A nanobody against the heme-binding domain of nitrate reductase

The surface covered by this nanobody is a stretch of short helices and loops on the cytochrome b5 heme-binding domain of Chlorella vulgaris nitrate reductase [NADH]. Leucine and isoleucine side chains lie there beside acidic aspartates and glutamates.

The target sequence is: AKSFTMAEVETHTTMESAWFVVDGKVYDATPFLKDHPGGADSILLVAGIDATDEFNAIHSLKAKKQLLEYYIGELA

The starting nanobody sequence is: QLQLVESGGGLVQAGGSMRLSCAASGSISGYLMGWHRQAPGKQRELVAAIRNESTYYDDSVKGRFTISRDNTKNTVYLQMNSLKVEDTAVYYCARARSKYGRKGYWGQGTQVTVSS

Here is the predicted structure of the unmutated complex.
């Protein structure tokens, strides 16, 4: 699997490119933003950071399964 | 070692309002900040969060609570309106790490008690 540094993740903080980390896994949620305009605040809230605790506190198991579609690699 | 100190809690009548403050010993600009609460016998839950211009609210408080911040004072606020007895809890301020760590910083909490 491709590896990313946190420094790389931290540069992806906008509607045009939004990444975040959950449980050591890196996700590119940019396609989600285009498909779910009402959810943009939730993604931008955590874009560019390790959001493991916040994601697990906010999102259901259903949301976690949807997240698999946006996986792009592991945090180094 | 960032320190977070909550203040503003106390006793309030149902239907009333209260504003909580969280003063940080360091910068909050660009960090994910949150307010959590823990009622007796329940697990701690996220109430509201803010980062830059983006906010999140739990469904139980949406429309009644407002999170805000003042980066020049390193302070986060929670304005609580239309308070209900169910809002009674210890409220904790937290700052998440923006880098490798998953642990955040937490305050000691401030008690909010809503009486009927």
């Amino acid at each position: 699997a491709k590896s990313f540094t946190m420094a790389e993740v931290e540069t992806h903080t906008t509607m045009e490119s939004a990444w975040f980390v959950v449980d050591g896994k890196v996700y590119d949620a940019t396609p989600f933003l285009k498909d779910h305009p009402g959810g943009a605040d939730s993604i931008l809230l955590v874009a560019g950071i390790d959001a493991t605790d916040e994601f697990n506190a906010i999102h259901s198991l259903k949301a976690k399964k949807q997240l698999l579609e946006y996986y792009i690699g592991e945090l180094a | 070692q960032l320190q977070l100190v909550e203040s503003g809690g106390g006793l309030v009548q149902a239907g009333g309002s209260m504003r909580l403050s969280c003063a940080a010993s360091g910068s909050i600009s660009g960090y994910l900040m949150g307010w959590h609460r823990q009622a007796p016998g329940k697990q701690r839950e996220l109430v509201a969060a803010i980062r830059n211009e983006s906010t999140y609210y739990d469904d139980s408080v949406k429309g009644r609570f407002t999170i805000s911040r003042d980066n020049t004072k390193n302070t986060v606020y929670l304005q609580m309106n239309s308070l209900k007895v169910e809002d009674t809890a210890v409220y904790y301020c937290a700052r998440a790490r923006s880098k490798y760590g998953r642990k955040g910083y937490w305050g000691q909490g401030t008690q909010v008690t809503v009486s009927s």

Residues are numbered sequentially along each chain, without an antibody numbering scheme. At the start, L32 in the binder's CDR1 loop rests on target L45, I49 and E54. In CDR2, A49, R51 and S54 gather around target L45 while Y56 meets target I58, and R102 in CDR3 lies against target D50 and T52. All structures and binding outcomes here are computational estimates, and none has been measured.

Mutant 1, K99V in CDR3, is predicted to bind better than the start. The lysine has no steady partner, whereas the valine rests against target E10. Binder R97 also gains a salt bridge to target D50 as R102 leaves that residue, and binder S54 gains a hydrogen bond to target D41, so the benefit may be partly indirect. K99V is carried forward.

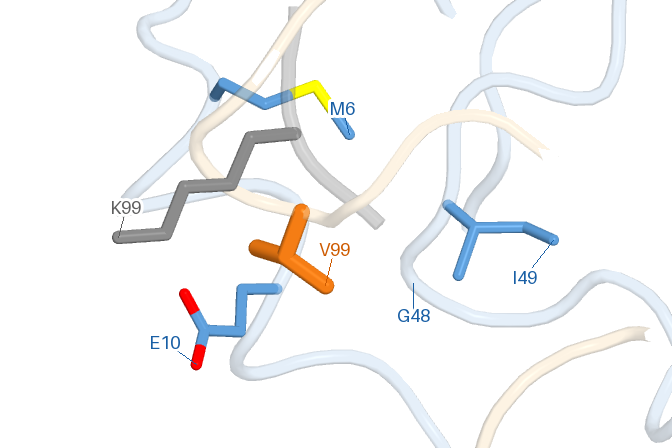
K99V beside target M6, E10 and I49, with the old side chain in gray, the new one in orange and target residues in blue. The close-ups each come from a single predicted structure, whose polar contacts are dashed; the text follows the consensus of the predictions, so the two can differ.

Mutant 2 adds A96G in CDR3 and is predicted to bind far worse than the best design so far. The alanine only grazes target I49 and E54, yet with glycine the binder has no reliable placement. Such slight contacts do not explain so large a loss.

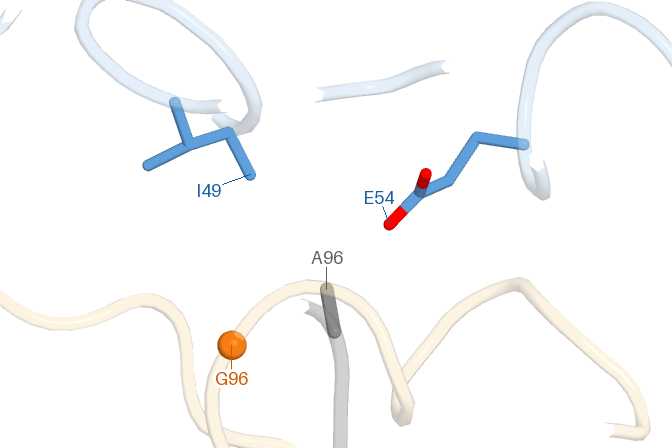
A96G with target I49 and E54.

Mutant 3 combines Y56L/R97E, and predicted binding is much worse. In CDR2, Y56 lies against target I58, while R97 in CDR3 forms salt bridges with target D50 and D53. The mutant yields no convincing complex. Removing an aromatic ring and placing a negative charge beside aspartates could each be harmful, and this pair cannot separate them.

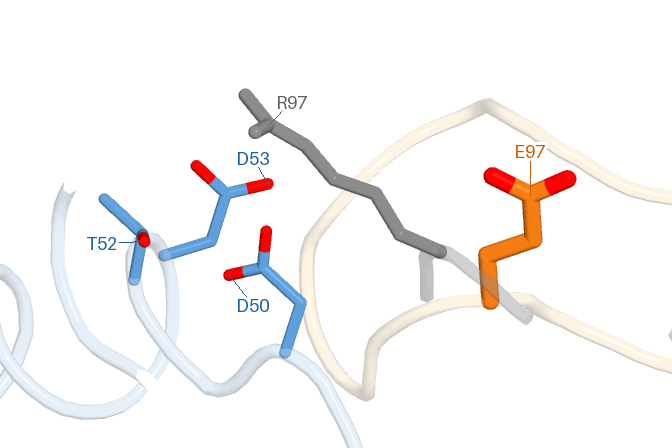
The R97E mutation with target D50, T52 and D53.

With A96Y, mutant 4 is predicted to bind far worse. A large ring replaces the methyl group near target I49 and E54, and no dependable binding arrangement emerges. Crowding is plausible, although size alone cannot explain this position, since the smaller glycine also fares badly in this background.

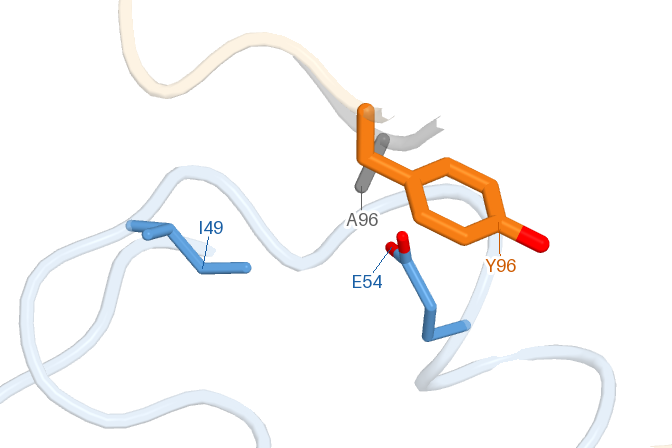
A96Y with target I49 and E54.

Mutant 5 carries Y56L alone and is predicted to bind much worse. Where the tyrosine meets target I58, the leucine's contacts are unknown because the binder cannot be placed with confidence. Leucine is hydrophobic, so that property seems insufficient here. Its shorter, branched side chain may be a poor substitute for the broad face of a ring.

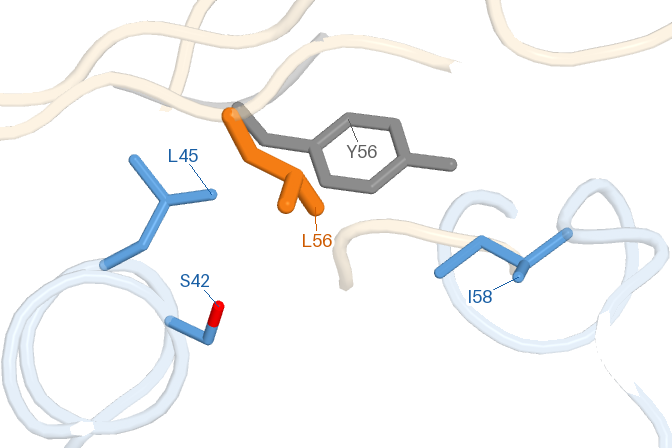
Y56L laid onto the earlier design's pose, with target S42, L45 and I58.

Mutant 6, Y56F/A96G, is predicted to bind better. Phenylalanine keeps the contact with target I58 while shedding the tyrosine hydroxyl, and G96 just brushes target E54. This mutant differs from mutant 2 only by Y56F, so phenylalanine is favored over tyrosine when position 96 is glycine, perhaps because a wholly nonpolar ring suits the isoleucine. Whether the glycine itself helps is unresolved. Both mutations join K99V in the best design so far.

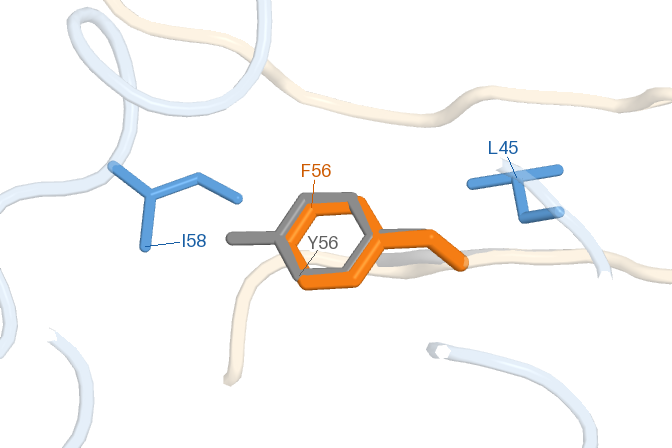
The Y56F mutation with target L45 and I58.

For mutant 7, R51S in CDR2, the prediction is far worse binding. The arginine lies against target L45 and hydrogen-bonds to the backbone of L45 and A47. With serine there is no reliable model of the complex. Serine can donate a hydrogen bond, but it is probably too short to reach those backbone carbonyls or cover the leucine.

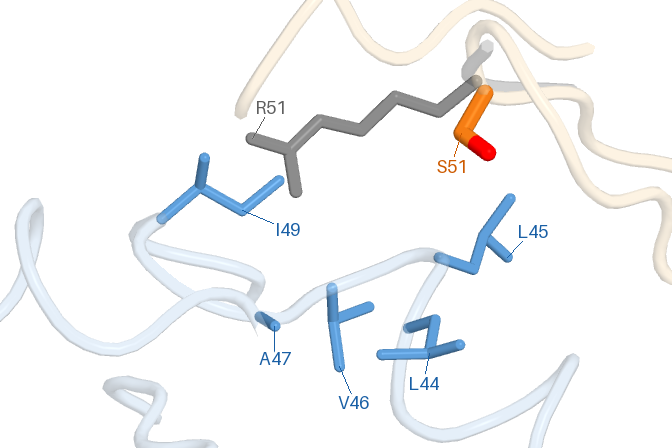
R51S laid onto the earlier design's pose, with target L45, A47 and their neighbors.

Mutant 8, L32N/S54R, is predicted to bind much worse. Binder L32 ordinarily touches target L45, I49 and E54, and binder S54 sits against target D41 and L45, but the mutant has no clear placement. Asparagine brings a polar amide to a largely hydrophobic contact, while arginine adds length and charge. Either or both could be responsible.

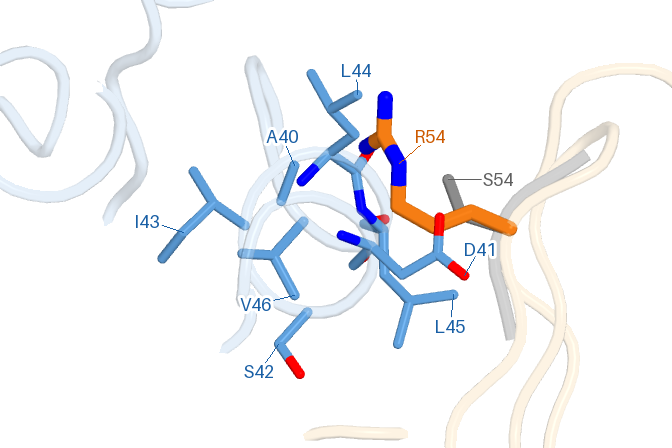
S54R laid onto the earlier design's pose, with target D41, L44, L45 and nearby residues.

Mutant 9 pairs R51W/R97H and is predicted to bind far worse. No trustworthy complex remains to inspect. Tryptophan is unlikely to reproduce the hydrogen bonds from R51 to the target backbone, and histidine, shorter than arginine and mostly neutral, is a poor partner for target D50 and D53. The loss cannot be assigned to one mutation.

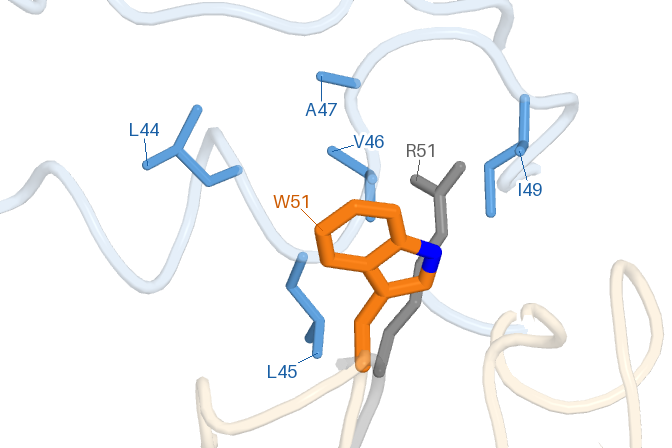
R51W laid onto the earlier design's pose, with target L44, L45, A47 and I49.

In mutant 10, L32T/R51W, predicted binding is again much worse. Both original side chains touch target L45, and with both replaced the binder's position is uncertain. Threonine offers less nonpolar surface than leucine, and tryptophan lacks arginine's flexible reach, though their separate costs are unknown.

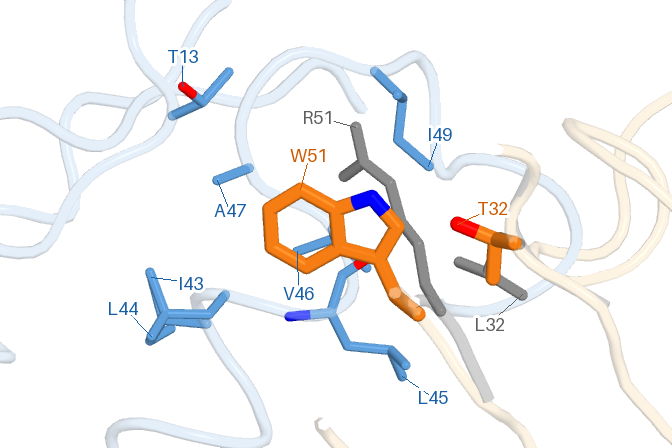
L32T/R51W laid onto the earlier design's pose, with target residues including L45, A47 and I49.

Mutant 11 carries R97E alone and is predicted to bind far worse. The salt bridges to target D50 and D53 disappear, leaving the glutamate in only glancing contact with D50. The binder shifts, and its framework residue L46 loses both its contact with target E54 and its backbone hydrogen bond to target A57. Replacing attraction with repulsion appears to disturb the interface well beyond the mutated site.

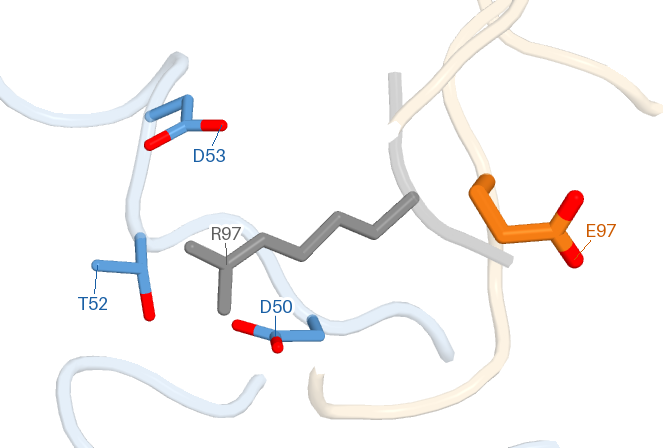
R97E with target D50, T52 and D53.

Mutant 12, G96A/R97E, is also predicted to bind much worse. It restores the methyl group near target E54 while reversing the charge that faces target D50 and D53, and it gives no dependable complex. Since R97E is damaging by itself, the result says little about alanine except that it does not compensate.

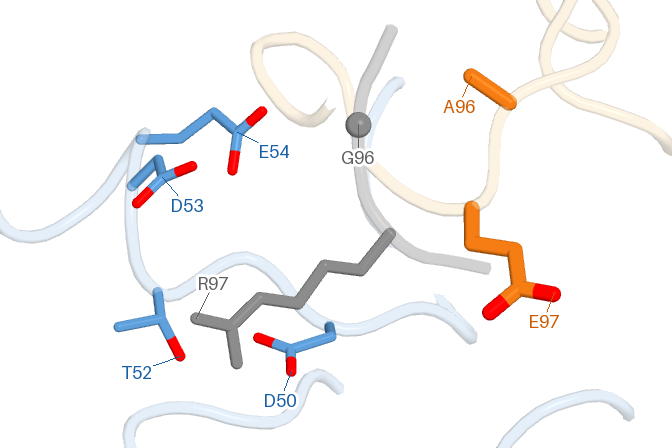
G96A/R97E with target D50, T52, D53 and E54.

With R51F, mutant 13 is predicted to bind far worse. A phenyl ring could in principle cover target L45, but it cannot donate hydrogen bonds to the backbone of L45 and A47, and the binder finds no convincing position. Bulk alone seems unable to replace this arginine.

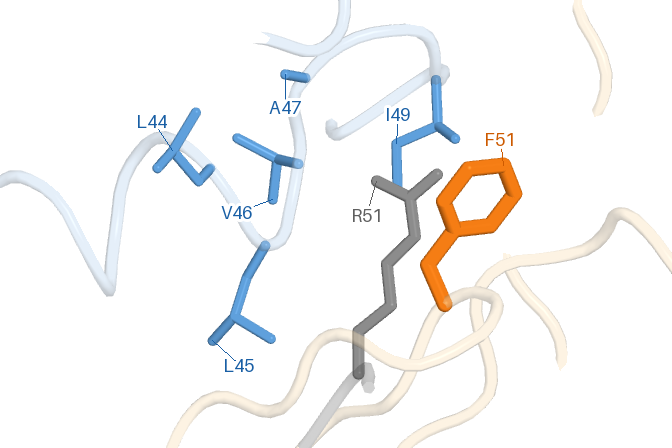
R51F with target L44, L45, V46, A47 and I49.

Mutant 14 introduces R51L, and predicted binding is much worse. Leucine resembles the nonpolar stem of arginine but lacks its polar tip, and again the complex is unresolved. Together with the serine and phenylalanine results, this suggests that position 51 needs both reach and hydrogen-bond donors for the target backbone.

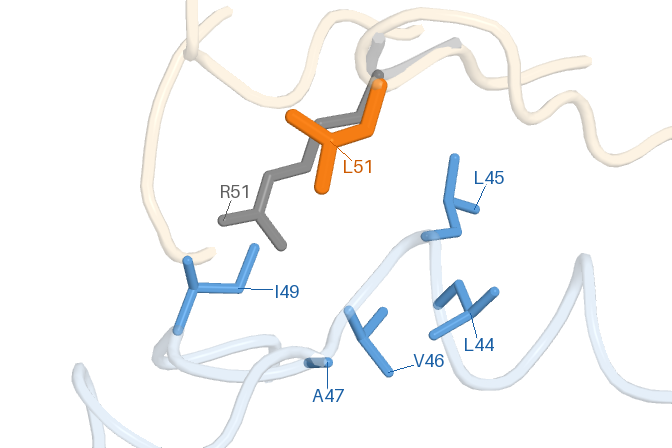
R51L laid onto the earlier design's pose, with target L45, A47 and I49.

Mutant 15, R97L, is predicted to bind far worse. The salt bridges to target D50 and D53 are gone, and the leucine finds no lasting contact. As the binder shifts, its Y100 meets target L75, but its L46 loses the backbone hydrogen bond to target A57. A neutral replacement is thus costly too, which suggests that the positive charge contributes real attraction in the model.

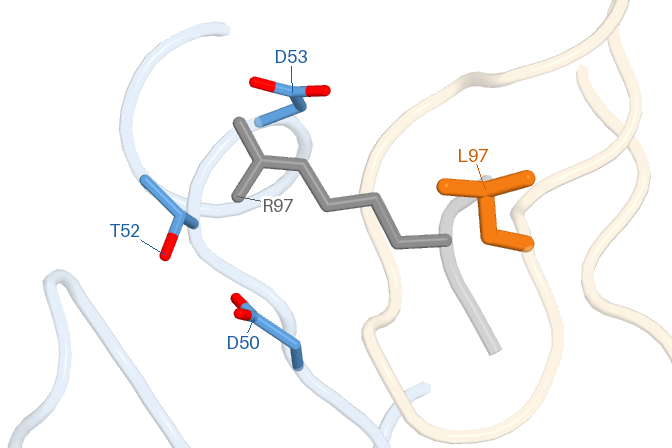
R97L with target D50, T52 and D53.

For mutant 16, G96E, much worse binding is predicted. The glycine only skims target E54, and with glutamate the binder cannot be placed reliably. The new side chain would add bulk and negative charge near target D50 and E54, so crowding and repulsion are both plausible.

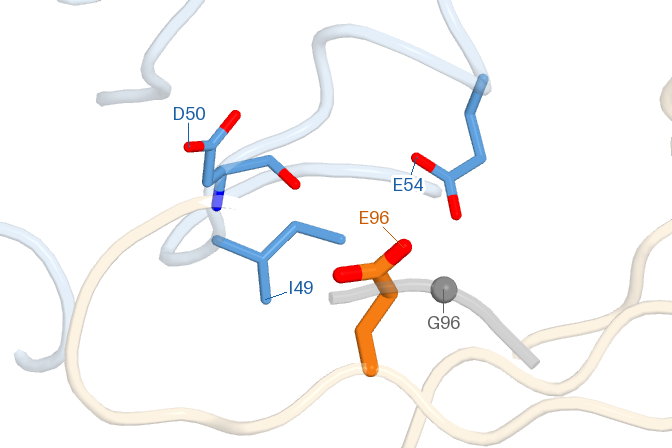
G96E with target I49, D50 and E54.

Mutant 17, S54F in CDR2, is predicted to bind better. The serine touches target D41 and L45, and the phenylalanine keeps these contacts while extending to L44, probably burying more of the helix's nonpolar face. Elsewhere, binder R51 gains contact with target I49, binder R97 with target T52, and binder S98 forms a backbone hydrogen bond with target D50. S54F is carried forward in the best design so far.

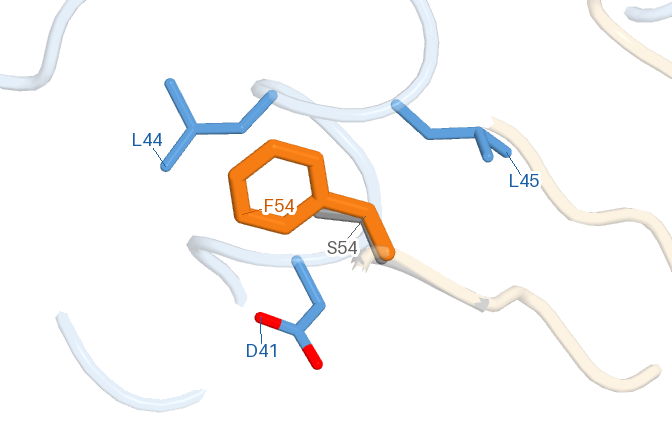
S54F with target D41, L44 and L45.

Mutant 18 combines F54L/T55W and is predicted to bind far worse. Leucine still touches target D41, L44 and L45, while the tryptophan grazes only L45, where threonine also brushes D41 and S42. Binder F56 and V99 gain contacts with target A57 and E10, respectively. However, framework R44 and L46 lose their hydrogen bonds to target H59 and A57, and binder R51 leaves target I49. These wider losses may explain the outcome, but neither mutation is tested alone.

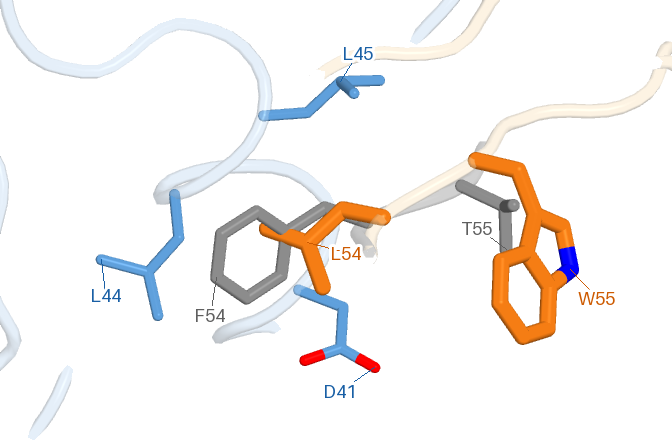
F54L/T55W with target D41, L44 and L45.

Mutant 19, G96N/G104Y in CDR3, is predicted to bind much worse. The glycines lie lightly against target E54 and D53, respectively, and their replacement leaves no credible complex. Larger side chains may crowd the interface or alter the loop's shape, but the contacts do not settle the cause.

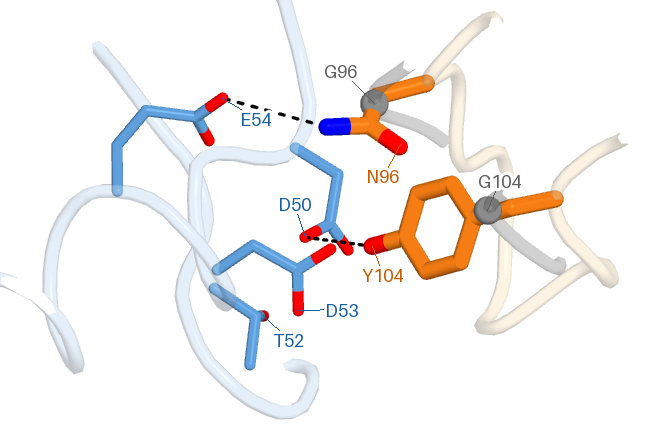
G96N/G104Y with target D50, T52, D53 and E54.

The best design overall is mutant 17, which carries S54F/Y56F/A96G/K99V. It is predicted to bind far better than the start, and its interface is modelled with moderate confidence.

Its sequence is: QLQLVESGGGLVQAGGSMRLSCAASGSISGYLMGWHRQAPGKQRELVAAIRNEFTFYDDSVKGRFTISRDNTKNTVYLQMNSLKVEDTAVYYCARGRSVYGRKGYWGQGTQVTVSS

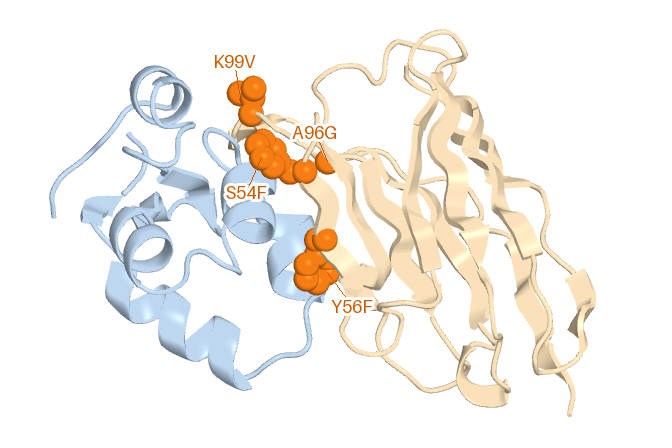
The whole final complex, with the target in pale blue, the binder in pale orange and side chains that differ from the start as orange spheres.

The predictions favor a binder that covers this target's hydrophobic side chains and supplies arginine to the polar groups beside them. R51 reaches the backbone of target L45 and A47, while R97 lies on target D50 and T52 and forms a salt bridge with D53. Phenylalanine is favored at binder position 54, over target L44 and L45, and at position 56, against target I58. Valine is preferred to lysine at 99, possibly for indirect reasons. Binder L32, framework residues Q43, R44 and L46, and CDR3 residues S98 and Y100 complete the modelled interface, although none is mutated alone.

The predictions argue against replacing either of those arginines, putting leucine at 56, or placing a bulky or acidic side chain at 96. Even glycine at 96 is favored only in a design that also has F56, so those two residues are best carried together.